# Reading a nanobody interface on a putative RNA helicase

A methionine, with its long, flexible, greasy side chain, sits among the polar and charged residues of a helical patch on a putative ATP-dependent RNA helicase. That patch is the site for our nanobody. All structures and binding changes here are computed by a model that judges predicted interfaces, and none is measured.

The target, possibly one domain of the protein: MYLNIKIKEDFRTLKKDSEYKFDFAERNRYLMVGPNGCGKSTLINILRSYQCDNINDDPNGFEQDKLGYLNIRSLQAEAEIETDFEKLYFISSEFDDPLSLDNCATASALVKNGGFYLKNKSNGERQLQSLSKWIHENKADWNEKCLLVFDEVDKGFDLRYQVGLHNMLTNLPVMHGVKILAVSHTLIPMLLEDKVYAFKYRIMLSPSTYVALETGYSIKINDYNEREEV

The starting nanobody: QVQLVESGGGLVQAGGSLRLSCAASGSIFRTNAMGWYRQAPGKQRELVAAIDQFGYPNYADSVKGRFTLSRDNAKNTVYLQMNSLKPEDTAVYYCNVNLTDDYWGQGTQVTVSS

A model of the two together, with the target as the first chain:
Amino acid sequence: MYLNIKIKEDFRTLKKDSEYKFDFAERNRYLMVGPNGCGKSTLINILRSYQCDNINDDPNGFEQDKLGYLNIRSLQAEAEIETDFEKLYFISSEFDDPLSLDNCATASALVKNGGFYLKNKSNGERQLQSLSKWIHENKADWNEKCLLVFDEVDKGFDLRYQVGLHNMLTNLPVMHGVKILAVSHTLIPMLLEDKVYAFKYRIMLSPSTYVALETGYSIKINDYNEREEV
Amino acid sequence: QVQLVESGGGLVQAGGSLRLSCAASGSIFRTNAMGWYRQAPGKQRELVAAIDQFGYPNYADSVKGRFTLSRDNAKNTVYLQMNSLKPEDTAVYYCNVNLTDDYWGQGTQVTVSS
Repeated sequence: MYLNIKIKEDFRTLKKDSEYKFDFAERNRYLMVGPNGCGKSTLINILRSYQCDNINDDPNGFEQDKLGYLNIRSLQAEAEIETDFEKLYFISSEFDDPLSLDNCATASALVKNGGFYLKNKSNGERQLQSLSKWIHENKADWNEKCLLVFDEVDKGFDLRYQVGLHNMLTNLPVMHGVKILAVSHTLIPMLLEDKVYAFKYRIMLSPSTYVALETGYSIKINDYNEREEV
Repeated sequence: QVQLVESGGGLVQAGGSLRLSCAASGSIFRTNAMGWYRQAPGKQRELVAAIDQFGYPNYADSVKGRFTLSRDNAKNTVYLQMNSLKPEDTAVYYCNVNLTDDYWGQGTQVTVSS
């Protein structure tokens, strides 16, 4: 299974001819990291538009152009997507700007395509519970040809529930055979993953290498045994 | 560090029942999925059943409808109720935390005679 995205024209922070490649032959999860505003959410919204019907299929009758919102069709025309996945599921949060790409029309399209939309009403516990319930209700059709795409779901969670979400993402491929592409705003990938997808560099890096490149500080993220000695 | 203790294995006739238990040490039990794997001689270890931190179970097709996985967070314990056992269910059963390669119990033998 693979997903390749090539940018056809400059759009926001995304540059023409940039390629974002995800190979799931040897890895079930890609955790995407990078500075806020570097284009991670824009890339996910381009990918989401791959499954969207045109604006006229919006059940709310909403036309995004009339209100200055992003036209999802123009996002599809600005990228080339190659994949052997048969189904993409999008899981998103209310913590993104509610008056932009993730407004009510976008939420309706996400749910129509079988995705999930978390409402921010607590410290993450209720959101994880409702995500777990949604997984249970939808898992019957899941297999290795399904990609679950998580867009900043851990934003605003207490640390306990950030770890809880990470554990869920780790478990989903084992339990259901699915592949995972996730955007995170937290330090959890740096603490718990062997490698992260560094969006700015479009490659997989160890957490130590990523931190050194982004900050200029050399840190050692030790293996399990060294961390236990503390 | 998490320690896992499996129990409840044994010899049983086809059509019989067994209940496996896995007690986990440590406070991280409640935030993790718990799973049962099995390994028959000459075969690779396979996932049999898993249950998430909120109590939603998932089963391999070969055991669906016959096995029931539950968790008791107060006792840090998961239970695998195995009904209508078949000779094909003969294996060493391993408990696992968070469905990773890192945290395994010692295993408990289940033998189903015809």

Numbering runs sequentially along each chain, without an antibody scheme. The methionine is the target's Met175, and the binder meets the site with all three CDR loops and a little framework. Mutations are always in the binder. Each trial is made on the best design so far, called the reference.

## Trial 1: D52R + Y56F + P57Y

Q: In CDR2, Asp52 hydrogen-bonds to the target's Ser132, and Tyr56 rests on Ser132, Lys133 and His136. The backbone of Pro57 bonds to the target's Lys139. Is predicted binding better after D52R + Y56F + P57Y, or not?

A: Not. It's far worse, and no reliable pose emerges. A reversed charge, a lost hydroxyl and a loosened backbone could each contribute.

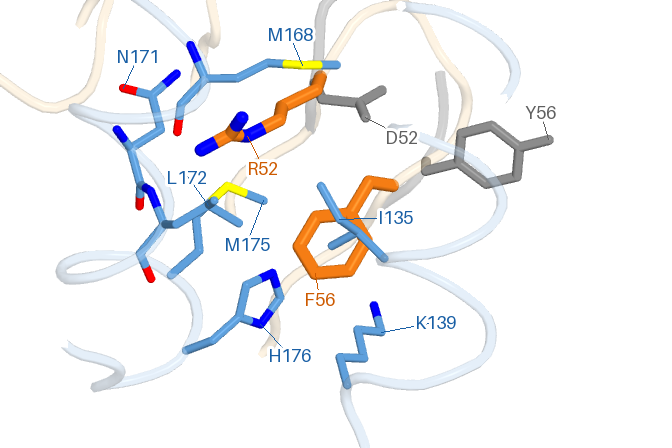
D52R and Y56F, laid onto the reference pose near Lys139, Met175 and His176, with old side chains gray, new ones orange and target residues blue. Here and below, any dashes link polar atoms that lie close in one sampled model; a bond that most other predictions lack is treated as absent in the text.

## Trial 2: F54Q

Q: Phe54 in CDR2 lies against the target's Leu128, Gln129 and Ser132. Would F54Q be expected to bind less well than the reference?

A: Yes, much weaker binding is predicted, with no dependable placement. A flexible, polar glutamine probably cannot replace the broad hydrophobic face that phenylalanine offers this helix.

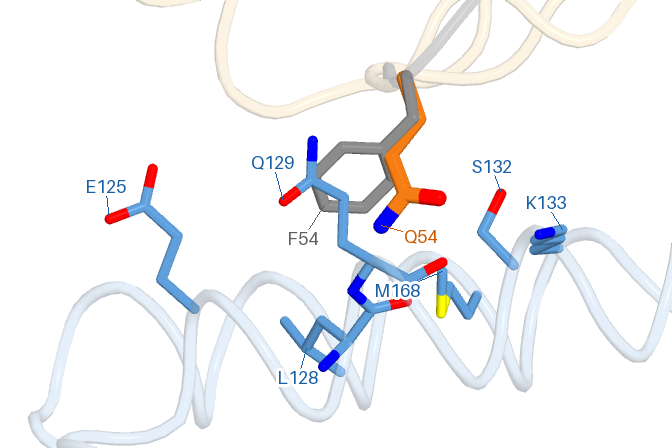
F54Q, laid onto the reference pose beside Leu128, Gln129 and Ser132.

## Trial 3: T31F + F54Y + Y56G

Q: Thr31 in CDR1 makes a backbone hydrogen bond to the target's Asn167, while Phe54 and Tyr56 flank the target's Ser132. How does T31F + F54Y + Y56G change predicted affinity?

A: It probably lowers it, and the pose is uncertain. Glycine strips away the ring at 56, a plausible cost, but the other two mutations may also matter.

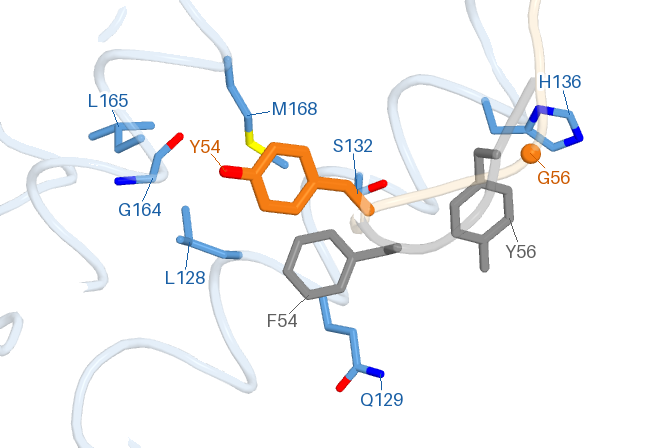
F54Y and Y56G, laid onto the reference pose near Leu128, Ser132 and His136.

## Trial 4: N58S

Q: Asn58 in CDR2 hydrogen-bonds to the target's Lys139 and the backbone of Met175, and touches His176. Is modelled binding better after N58S, or not?

A: Not better; about the same, so the reference stays. Ser58 keeps only the Lys139 bond. A small hydroxyl seems sufficient, suggesting that the other contacts add little.

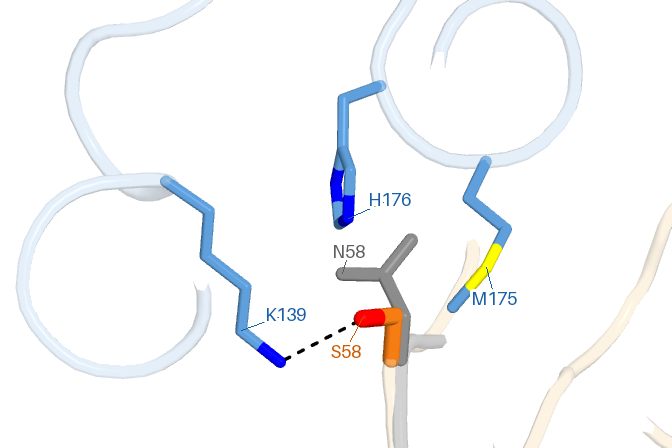
N58S beside Lys139, Met175 and His176.

## Trial 5: L99F

Q: Leu99 in CDR3 nestles against the target's Asn171, Val174 and Met175. Would L99F be expected to bind less well than the reference?

A: Yes, weaker binding is expected, and the model cannot settle on a pose. Both side chains are hydrophobic, so shape is the likely issue: a wide, rigid ring may not fit where branched leucine does.

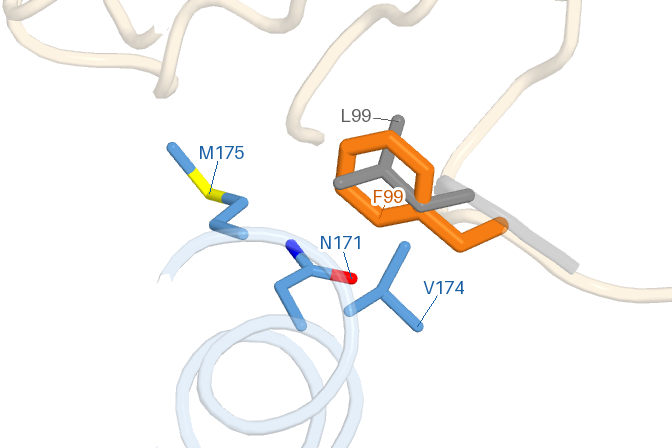
L99F beside Asn171, Val174 and Met175.

## Trial 6: F54V

Q: Phe54 covers the target's Leu128, Gln129 and Ser132. How does F54V change predicted affinity?

A: It probably lowers it, and the pose is unresolved. The loss is smaller than with glutamine, perhaps because valine preserves the hydrophobic character while lacking the ring's reach.

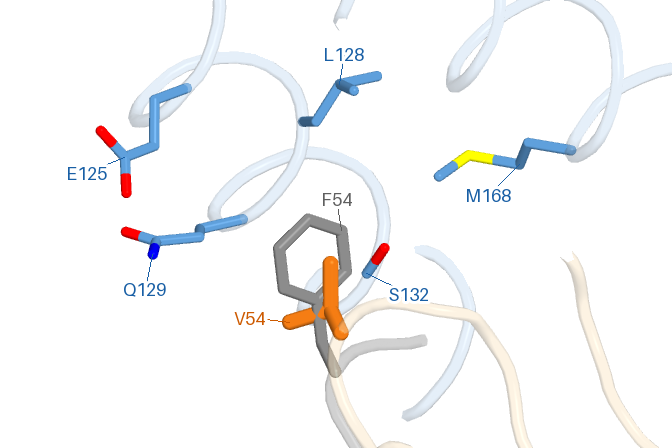
F54V beside Leu128, Gln129 and Ser132.

## Trial 7: T100S

Q: Thr100 in CDR3 has no consistent contact with the target. Is computed binding better after T100S, or not?

A: Better, yes, and T100S joins the reference. Ser100 makes no lasting contact either, so the contacts don't explain the gain.

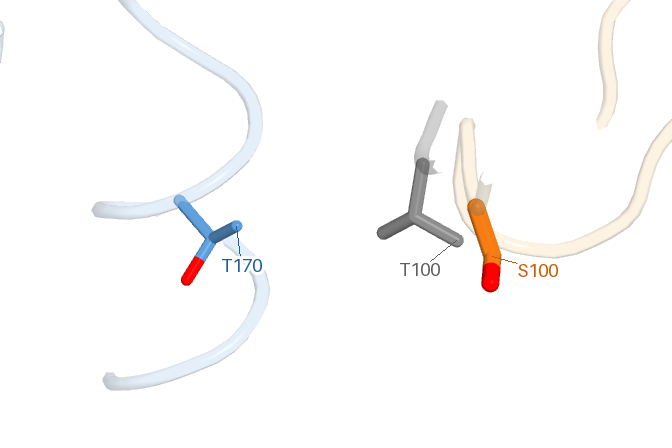
T100S near the target's Thr170.

## Trial 8: D52E + F54M + Y56Q

Q: Asp52, Phe54 and Tyr56 all meet the target's Ser132, with the rings extending to Leu128 and His136. Would D52E + F54M + Y56Q be expected to bind less well than the reference?

A: Yes, far weaker binding is predicted, without a trustworthy pose. Both rings become flexible chains and the acid grows longer, which together may spoil the fit along the helix.

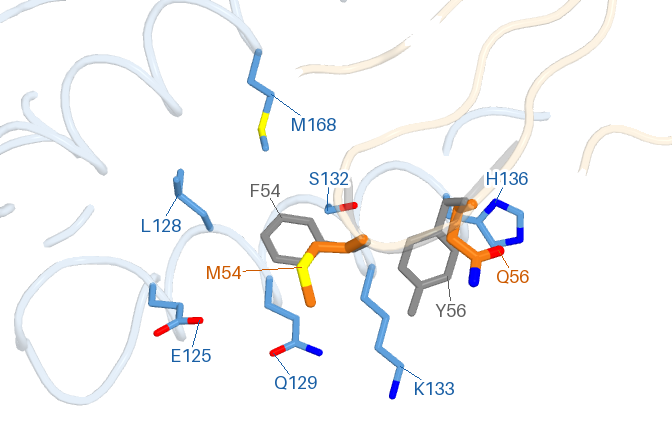
F54M and Y56Q, laid onto the reference pose near Leu128, Ser132 and His136.

## Trial 9: N32I + P57N + N98R

Q: Asn32 in CDR1 now only grazes the target's Asn167, and Pro57 makes its backbone bond to Lys139. Asn98 in CDR3 leans on the target's Asn167 and hydrogen-bonds to Asn171. How does N32I + P57N + N98R change modelled affinity?

A: It probably lowers it sharply, and no credible pose appears. Arginine may crowd the target's asparagines, or losing proline may loosen CDR2, but no single cause is isolated.

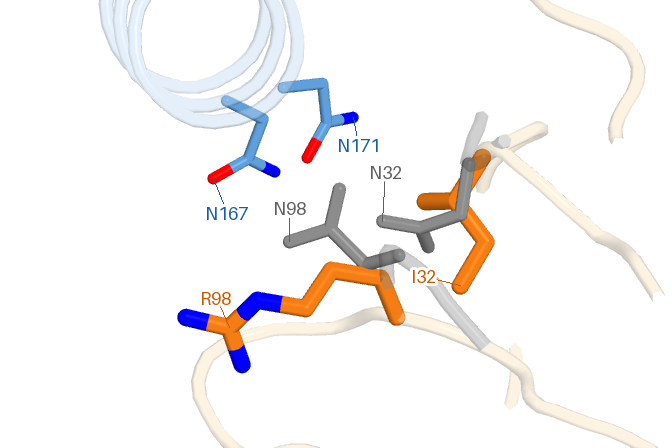
N98R and N32I, laid onto the reference pose beside Asn167 and Asn171.

## Trial 10: Y56D

Q: Tyr56 spans the target's Ser132, Lys133 and His136. Is predicted binding better after Y56D, or not?

A: Not. It's far worse, with no secure placement. An acid near lysine might look attractive, but short, charged aspartate probably cannot cover the surface that the ring does.

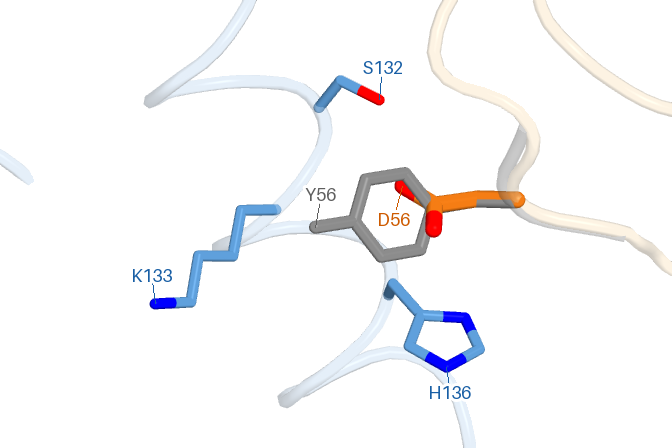
Y56D, laid onto the reference pose beside Ser132, Lys133 and His136.

## Trial 11: D102Q

Q: Asp102 in CDR3 makes no persistent target contact. Would D102Q be expected to bind less well than the reference?

A: No, comparable binding is expected, and the reference keeps its aspartate. Gln102 also stays clear of the target, so the charge here seems to matter little.

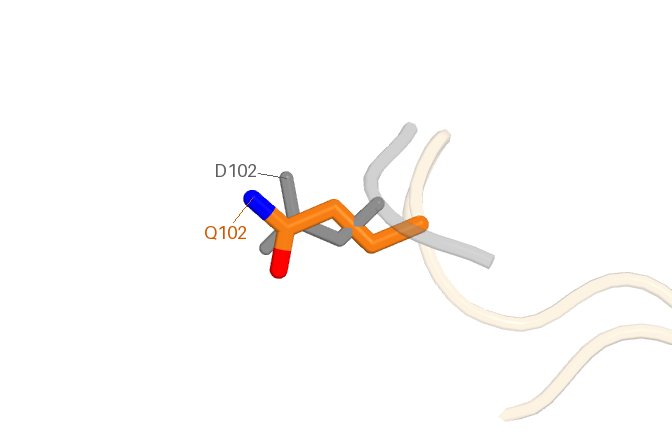
D102Q, with no target residue close enough to be drawn.

## Trial 12: R30T + N32W + D102Q

Q: Arg30 in CDR1 and Asp102 lack regular contacts, and Asn32 just brushes the target's Asn167. How does R30T + N32W + D102Q change predicted affinity?

A: It probably raises it, and all three mutations enter the reference. Trp32 spreads across the target's Arg160, Tyr161, Val163, Gly164 and Asn167. Thr30 lightly touches Arg160, and Gln102 meets the target's Asn225. The binder's Asn98 trades its bond to Asn171 for a backbone bond to Asn167.

Tryptophan is an appealing explanation, since glycine leaves room on a helix for a large ring. Removing Arg30 may also ease repulsion from the target's Arg160. D102Q is neutral alone, but neither CDR1 mutation is tested separately.

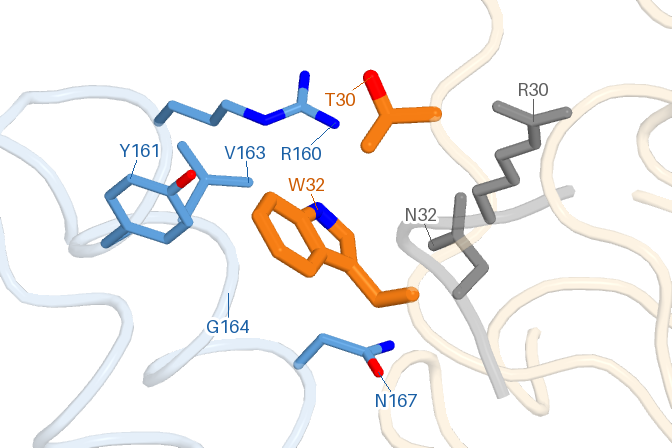
N32W and R30T beside Arg160, Tyr161, Val163, Gly164 and Asn167.

## Trial 13: F29V + N58S + Y103E

Q: Phe29 in CDR1 has no stable target contact. Asn58 bonds to the target's Lys139 and lies against Met175 and His176, while Tyr103 in CDR3 skims Asn225. Is modelled binding better after F29V + N58S + Y103E, or not?

A: Not. It's worse. Ser58 keeps the Lys139 bond, and neither Val29 nor Glu103 holds a contact. The pose shifts: the binder's Ala50 gains Met175, but Trp32 loses Arg160 and Gly164, and Asn98 loses its backbone bond to Asn167. Those losses may explain the drop, though the responsible mutation is uncertain.

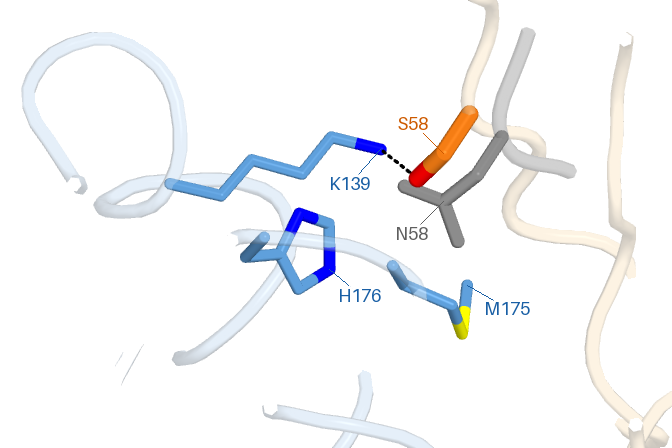
N58S beside Lys139, Met175 and His176.

## Trial 14: F54V + Y56W + L99S

Q: Phe54 and Tyr56 line the target helix from Leu128 to His136, and Leu99 sits on Asn171 and Met175. Would F54V + Y56W + L99S be expected to bind less well than the reference?

A: Yes, much weaker binding is predicted, and no convincing pose forms. F54V is already unfavorable alone, and serine likely sacrifices hydrophobic contact with Met175. The effect of tryptophan at 56 cannot be separated out.

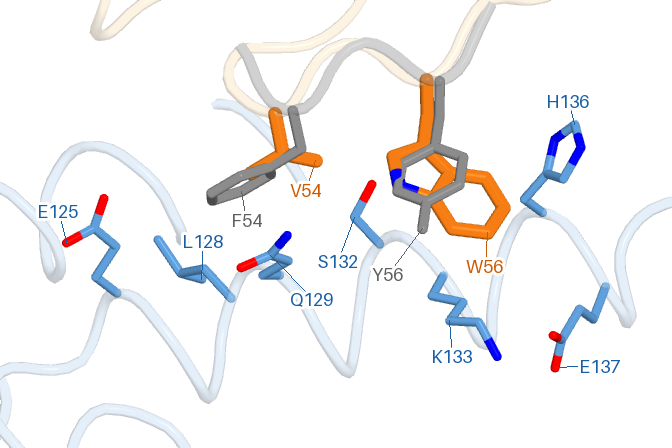
Y56W and F54V, laid onto the reference pose near Leu128, Ser132 and His136.

## Trial 15: F29V + Q53Y + N58S

Q: Phe29 and CDR2's Gln53 have no sustained target contacts, while Asn58 meets the target's Lys139, Met175 and His176. How does F29V + Q53Y + N58S change predicted affinity?

A: It probably raises it, and all three mutations are kept. Val29 stays off the target, Ser58 retains the Lys139 bond, and Tyr53 glances against Arg160.

Trial 13 shares F29V and N58S, so the contrast suggests that Q53Y helps, that Y103E hurts, or both. Tyrosine can lie favorably against arginine, but so faint a contact explains little.

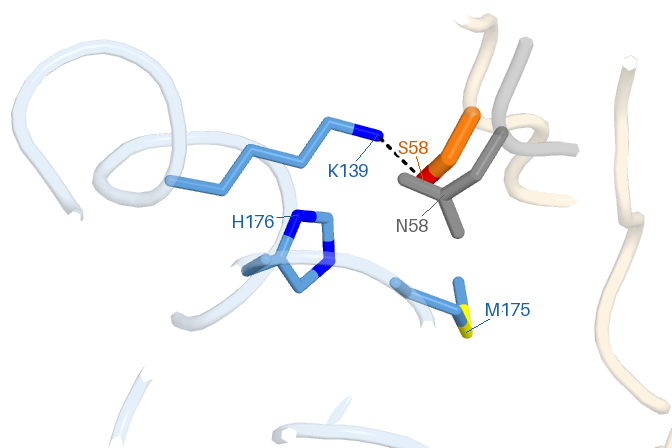
N58S beside Lys139, Met175 and His176.

## What this target wants

The best design comes from trial 15 and carries F29V + R30T + N32W + Q53Y + N58S + T100S + D102Q. It is predicted to bind far better than the start, with moderate confidence in its interface.

The final sequence: QVQLVESGGGLVQAGGSLRLSCAASGSIVTTWAMGWYRQAPGKQRELVAAIDYFGYPSYADSVKGRFTLSRDNAKNTVYLQMNSLKPEDTAVYYCNVNLSDQYWGQGTQVTVSS

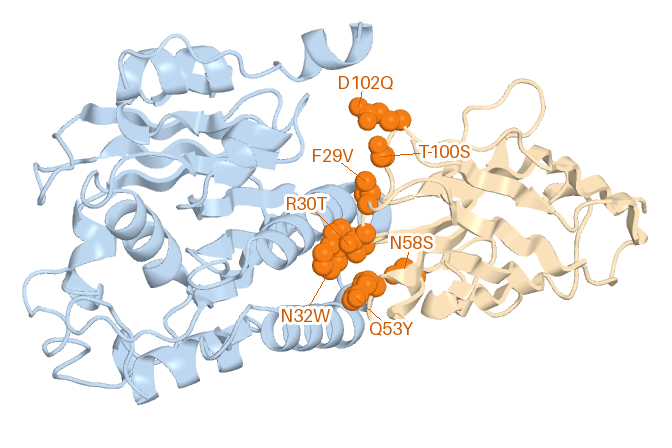
The whole final complex, with the target pale blue, the binder pale orange and side chains that differ from the start as orange spheres.

The predictions favor keeping the CDR2 rings, Phe54 and Tyr56, against the target helix from Leu128 to His136. Asp52 bonds to the target's Ser132 and Pro57's backbone to Lys139, though neither is mutated alone. At 58, a small hydrogen-bonding partner for Lys139 appears to be enough.

Around the target's Met175, the model favors a leucine-shaped side chain at 99, supported by the binder's Leu47 and Ala50, with Asn98 against the target's Asn167. In CDR1, it favors the pairing of a broad Trp32 over the target's Gly164 with a small, polar Thr30, which ends up hydrogen-bonded to Arg160. Serine is preferred to threonine at 100, for reasons the contacts don't reveal.

The predictions argue against small or polar replacements for Phe54, an aspartate at 56 and a phenylalanine at 99. The gains come in trials that leave those anchors intact and mostly mutate residues that have little or no contact with the target.